Engineer: The target is the Fe-S cluster assembly protein HesB from Paenibacillaceae, or a domain of it: MTFHVTDEAIRNFQHEWGLKEGQYVRIYAKYSGGGSDAFSVGLNVSVEPIDPAIVKTIGGYRFFVEKSDEWIIRDARLSIDSGQEGIFFKL

The starting binder is a nanobody: QLQLVESGGGLVQAGGSMRLSCAASGFSDIETMGWHRQAPGKQRELVAKIVDGKKLYDDSVKGRFTISRDNTKNTVYLQMNSLKVEDTAVYYCAALVDHRDRYRLYWGQGTQVTVSS

Where do they meet?

Analyst: The site spans the target's helical Glu16 and Trp17, strand residues including Lys30 and Ile87 to Phe89, and loops carrying Ser46 and Glu85. The nanobody's CDR3 makes most of the starting contacts. Numbering is sequential along each chain, with no antibody scheme. All structures and binding effects here are computed predictions, not measurements.

Engineer: Would you expect Tyr103→Glu in CDR3 to help this binder engage the target?

Analyst: No, it should hinder engagement severely. The tyrosine lies against the target's Trp17, Gly42, Ile87 and Phe89, hydrogen-bonds to Lys30, and pairs backbones with Ile87. With glutamate, the binder cannot be reliably placed. A charged group probably suits this largely nonpolar patch poorly. The starting design remains the incumbent.

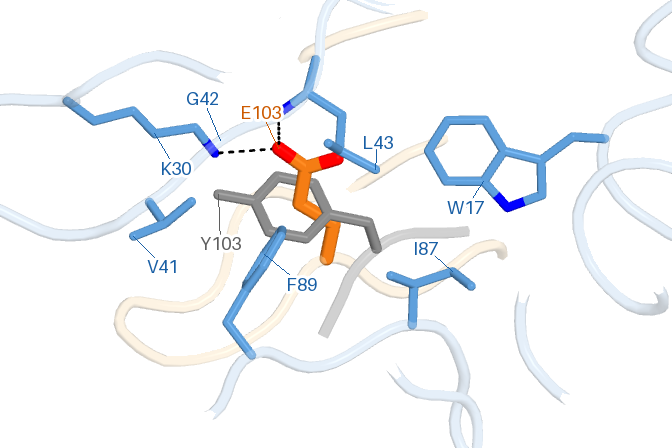
Tyr103→Glu is shown with the old side chain gray, the new one orange, and target residues including Trp17, Lys30 and Phe89 blue. These views use one predicted model apiece and draw its polar contacts as dashes; a bond that most other predictions lack is treated as absent in the text.

Engineer: Might the CDR3 mutant His99→Leu be expected to bind more poorly?

Analyst: No, it should bind better, and it becomes the incumbent. Neither residue touches the target consistently, but the pose shifts. The binder's Lys49 trades a hydrogen bond to the target's Val45 backbone for one to the Trp17 backbone. Binder Asp52 meets target Ser46, the backbone of binder Arg100 bonds to target Ser40, and binder Leu105 leaves target Trp17. The benefit is presumably indirect.

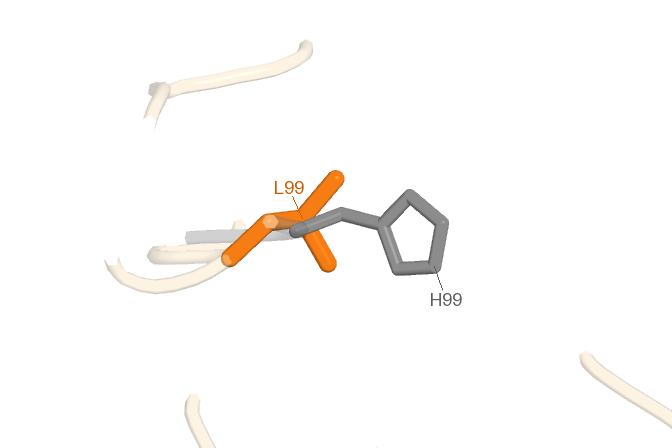
His99→Leu is shown with no target residue close enough to draw.

Engineer: How does Asp52→Ser in CDR2 compare with the incumbent?

Analyst: It is predicted to bind more weakly. Aspartate rests against the target's Ser46, while serine finds no lasting partner, perhaps because it is too short. Asp52 stays.

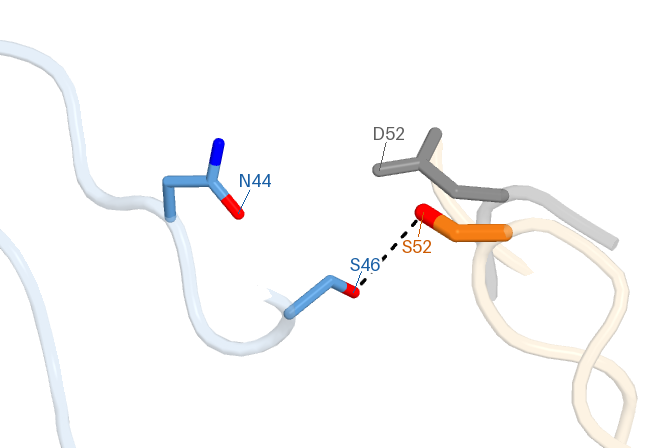
Asp52→Ser appears beside the target's Asn44 and Ser46.

Engineer: Would Arg102→Gly in CDR3 be preferred?

Analyst: No, the incumbent should bind better. Arginine lies along the target's Glu85 and Phe88 and forms a salt bridge with the glutamate, whereas glycine only grazes Ile87 to Phe89. Binder Asp52 also leaves target Ser46. New contacts, from binder Val51, Asp58 and Asp101 to target Ser46, Lys20 and Phe89 respectively, apparently fail to compensate.

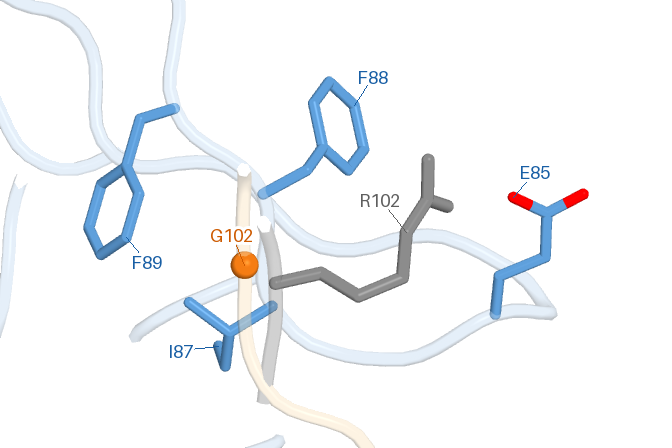
Arg102→Gly is drawn with the target's Glu85, Ile87, Phe88 and Phe89.

Engineer: Is binding enhanced by Asp98→Ser, in the same loop?

Analyst: No, it is predicted to be greatly diminished. Aspartate forms a salt bridge with the target's Lys30, and the serine mutant has no dependable binding arrangement. That charge pair probably anchors CDR3 in a way a neutral hydroxyl cannot.

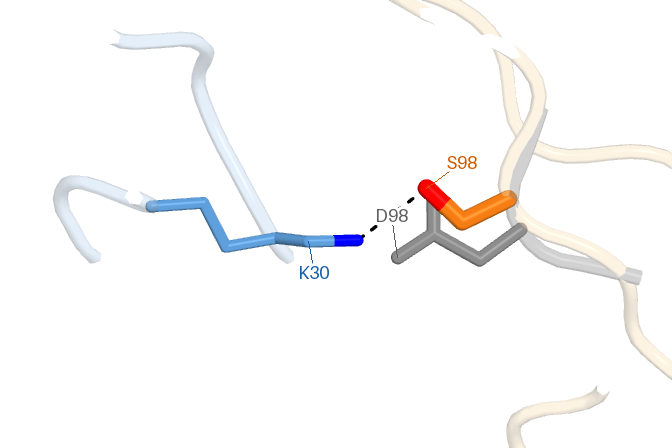
Asp98→Ser is shown with the target's Lys30.

Engineer: Would you expect Tyr103→Ala to help?

Analyst: No, it should be a major hindrance. In the incumbent, tyrosine contacts the target's Trp17, Gly42, Leu43 and Phe89, with hydrogen bonds to the Leu43 and Ile87 backbones. Alanine leaves the pose uncertain. Since it adds no charge, losing the large side chain seems damaging in itself.

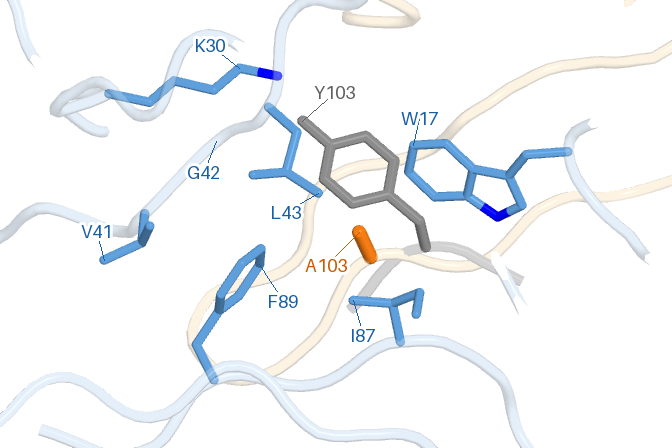
Tyr103→Ala appears among target residues including Trp17, Leu43 and Phe89.

Engineer: Might Thr32→Phe in CDR1 bind more poorly?

Analyst: No, it should bind far better. Threonine has no stable contact, while phenylalanine reaches the target's Trp17. The larger ring likely buries more of that tryptophan's nonpolar surface. This mutant, carrying Phe32 and Leu99, is the new incumbent.

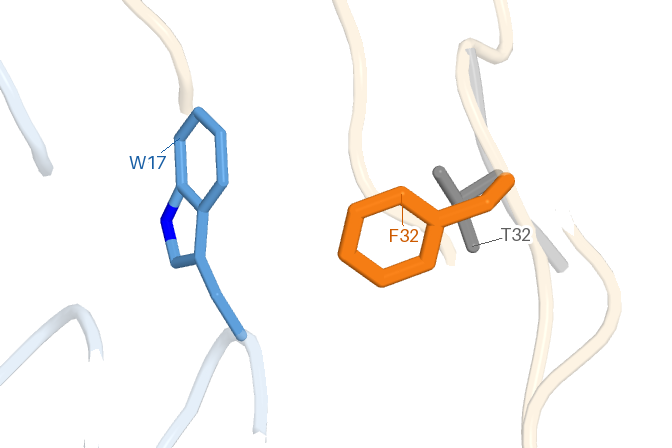
Thr32→Phe is shown beside the target's Trp17.

Engineer: Describe how Phe32→Tyr binds by comparison.

Analyst: Much more weakly, according to the prediction. Packing against the target's Trp17 gives way to a hydrogen bond with the Glu16 backbone, and binder Asp52 loses a hydrogen bond to target Ser46. Satisfying the added hydroxyl may draw the ring away from a more valuable contact. Phe32 is kept.

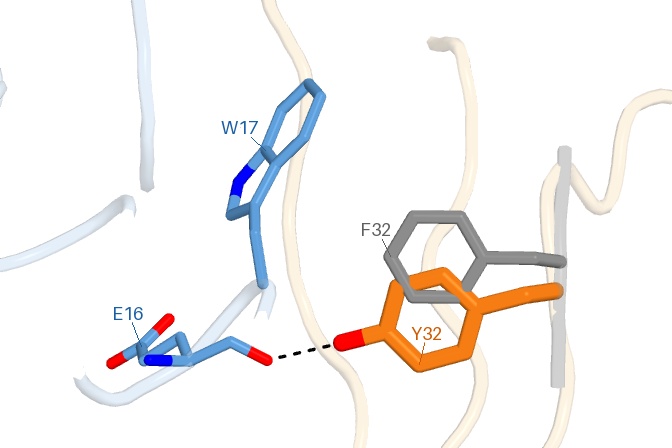
Phe32→Tyr is drawn with the target's Glu16 and Trp17.

Engineer: Would Arg100→Lys in CDR3 be preferred over the incumbent?

Analyst: No, neither is predicted to bind better. Both residues bond through their backbone to the target's Ser40. Lysine drops arginine's hydrogen bond to target Ser32, while binder Lys54 gains one to the target's Ser46 backbone. Either these changes balance or the Ser32 bond matters little. Arg100 stays.

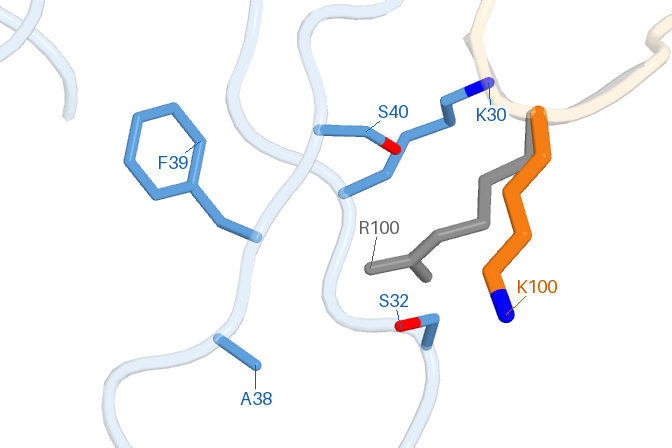
Arg100→Lys appears with target residues including Lys30, Ser32 and Ser40.

Engineer: Is binding enhanced by Leu105→Asn, near the end of CDR3?

Analyst: Yes, an enhancement is predicted. Leucine simply rests on the target's Glu16. Asparagine keeps that contact and hydrogen-bonds to both the Glu16 backbone and Trp17, so its small amide seems well matched to these polar groups. The binder also gains hydrogen bonds from Trp107 to target Glu16 and from Lys54 to the target's Ser46 backbone. Asn105 joins the incumbent.

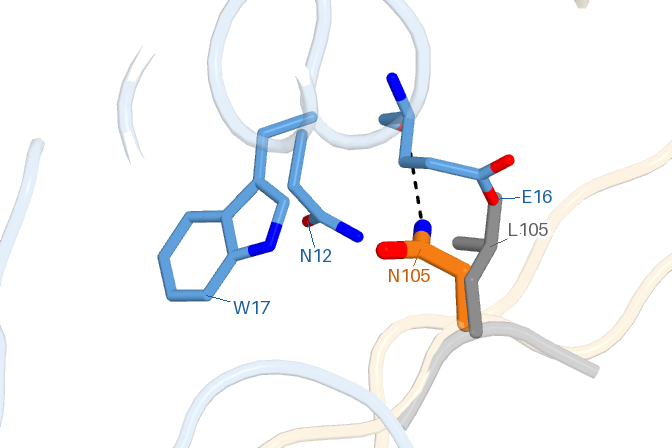
Leu105→Asn is shown with the target's Asn12, Glu16 and Trp17.

Engineer: Would you expect Asn105→Phe to help?

Analyst: No, it should hinder engagement. The ring touches the target's Glu16 and Trp17 but makes neither of asparagine's hydrogen bonds. From this position, polar pairing appears to be worth more than aromatic packing.

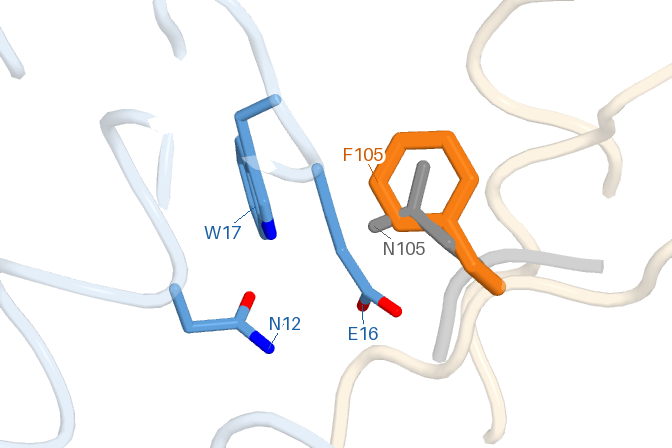
Asn105→Phe appears beside the target's Asn12, Glu16 and Trp17.

Engineer: Might Tyr103→Leu bind more poorly?

Analyst: Yes, poorer binding is expected. Leucine retains contact with the target's Trp17, Leu43 and Phe89, and the backbone pairing with Ile87. It loses the Gly42 contact and the hydrogen bonds to Lys30 and the Leu43 backbone. Binder Arg100 also releases target Ser40, although binder Lys54 settles against target Ser46. Nonpolar bulk seems to do only part of tyrosine's job.

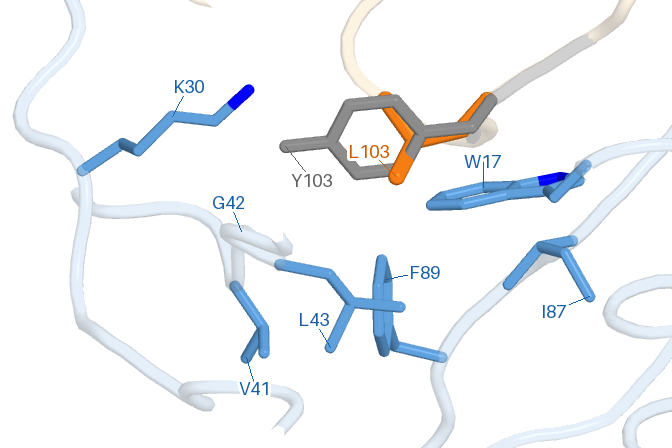
Tyr103→Leu is drawn among target residues including Trp17, Lys30, Leu43 and Phe89.

Engineer: How does Arg102→Gly compare now that the incumbent has Phe32 and Asn105?

Analyst: It is again predicted to bind more weakly. Arginine's packing against the target's Glu85 and Phe88 is replaced by glancing contact with Ile87 to Phe89, while binder Phe32 picks up target Val45. This incumbent shows no salt bridge at 102, so lost packing or a floppier loop may account for the cost.

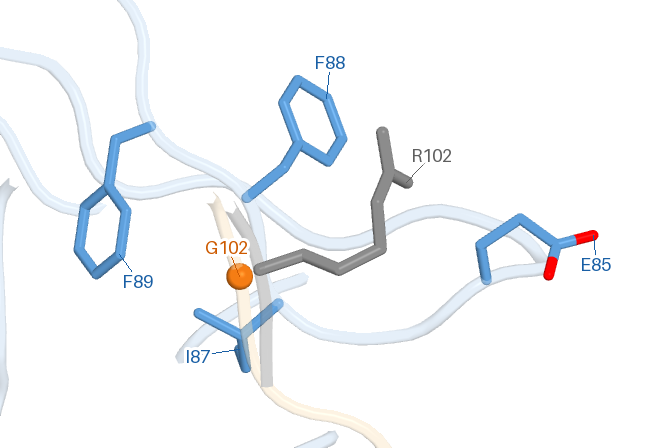
Arg102→Gly is shown near the target's Glu85 and Ile87 to Phe89.

Engineer: Would Asn105→Ile be preferred?

Analyst: No, the incumbent should bind better. Isoleucine still touches the target's Glu16, but the hydrogen bonds to its backbone and to Trp17 disappear. Added packing of binder Phe32 and Asp52 on target Val45 and Ser46 does not seem to repay that loss.

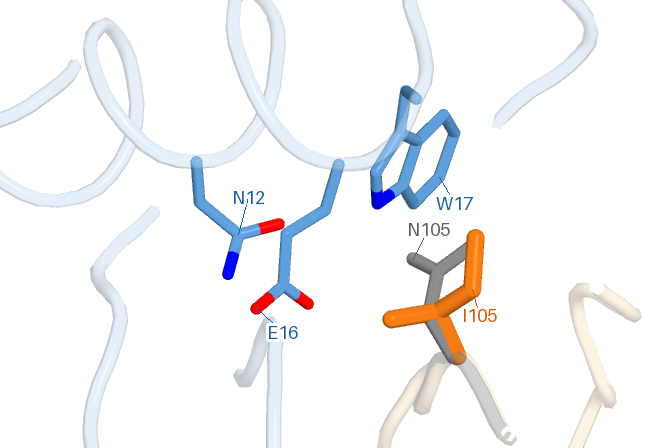
Asn105→Ile is drawn with the target's Asn12, Glu16 and Trp17.

Engineer: Is binding enhanced by Arg104→Pro in CDR3?

Analyst: No, it is predicted to fall sharply. Arginine leans on the target's Glu85, and with proline no trustworthy pose emerges. Proline restricts the backbone and lacks an amide hydrogen, so it may disturb the neighbouring pairing of binder Tyr103 with target Ile87. This mutant cannot separate that effect from the loss of arginine.

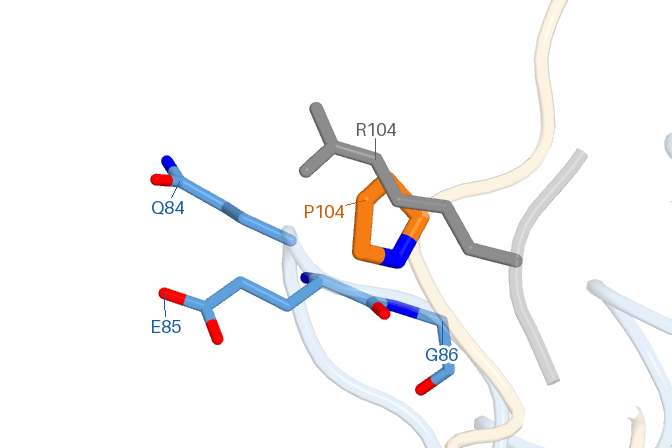
Arg104→Pro is laid onto the earlier design's pose, beside the target's Gln84, Glu85 and Gly86.

Engineer: Would you expect Asn105→Lys to help?

Analyst: No, it should hinder engagement greatly. Lysine keeps the contact with the target's Glu16 and the bond to its backbone, but loses the Trp17 hydrogen bond and forms no salt bridge. Binder Asp52 loses its bond to target Ser46, and binder Trp107 its packing on target Glu16. The long, charged chain may fit badly, though the contacts do not fully explain so large a drop.

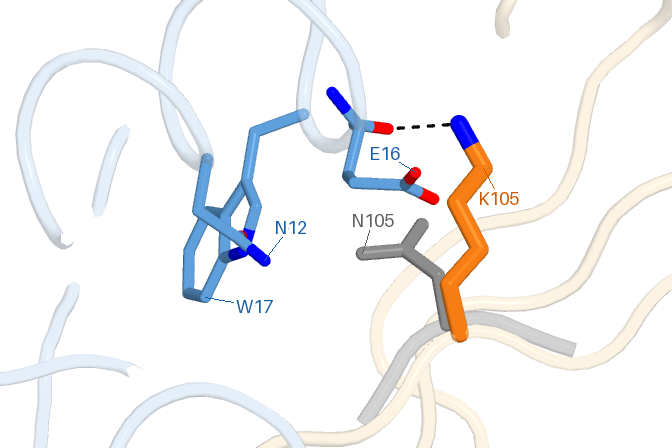
Asn105→Lys appears with the target's Asn12, Glu16 and Trp17.

Engineer: Which design ranks highest overall?

Analyst: The one carrying Thr32→Phe, His99→Leu and Leu105→Asn. Its interface is confidently modelled, and it is predicted to bind far better than the start: QLQLVESGGGLVQAGGSMRLSCAASGFSDIEFMGWHRQAPGKQRELVAKIVDGKKLYDDSVKGRFTISRDNTKNTVYLQMNSLKVEDTAVYYCAALVDLRDRYRNYWGQGTQVTVSS

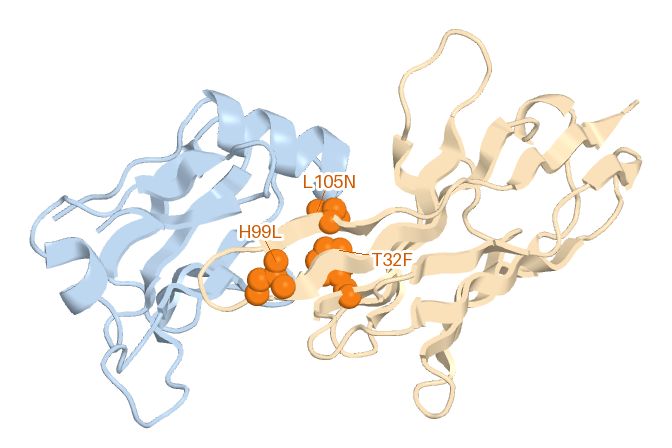
The whole final complex is shown with the target pale blue, the binder pale orange, and side chains that differ from the start as orange spheres.

Engineer: What does this target want from a binder?

Analyst: The predictions favor surrounding the target's Trp17 with nonpolar side chains, here the binder's Phe32, Leu96 and Tyr103. Tyrosine suits 103, apparently because it combines bulk with hydrogen bonding while its backbone pairs with the target's strand. At 105, asparagine, bonding to the target's Glu16 backbone and Trp17, outranks leucine, isoleucine, phenylalanine and lysine.

Around that core, they favor aspartate at 98 facing target Lys30, arginine at 102 along target Glu85 and Phe88, and aspartate at 52 beside target Ser46. Leucine is preferred to histidine at 99 despite making no steady contact, and 100 accepts arginine or lysine.

They disfavor a small or acidic residue at 103, serine at 98 or 52, glycine at 102, proline at 104 and tyrosine at 32. Position appears to decide the chemistry: the same target tryptophan is best met by a plain aromatic ring from 32 and by a polar amide from 105.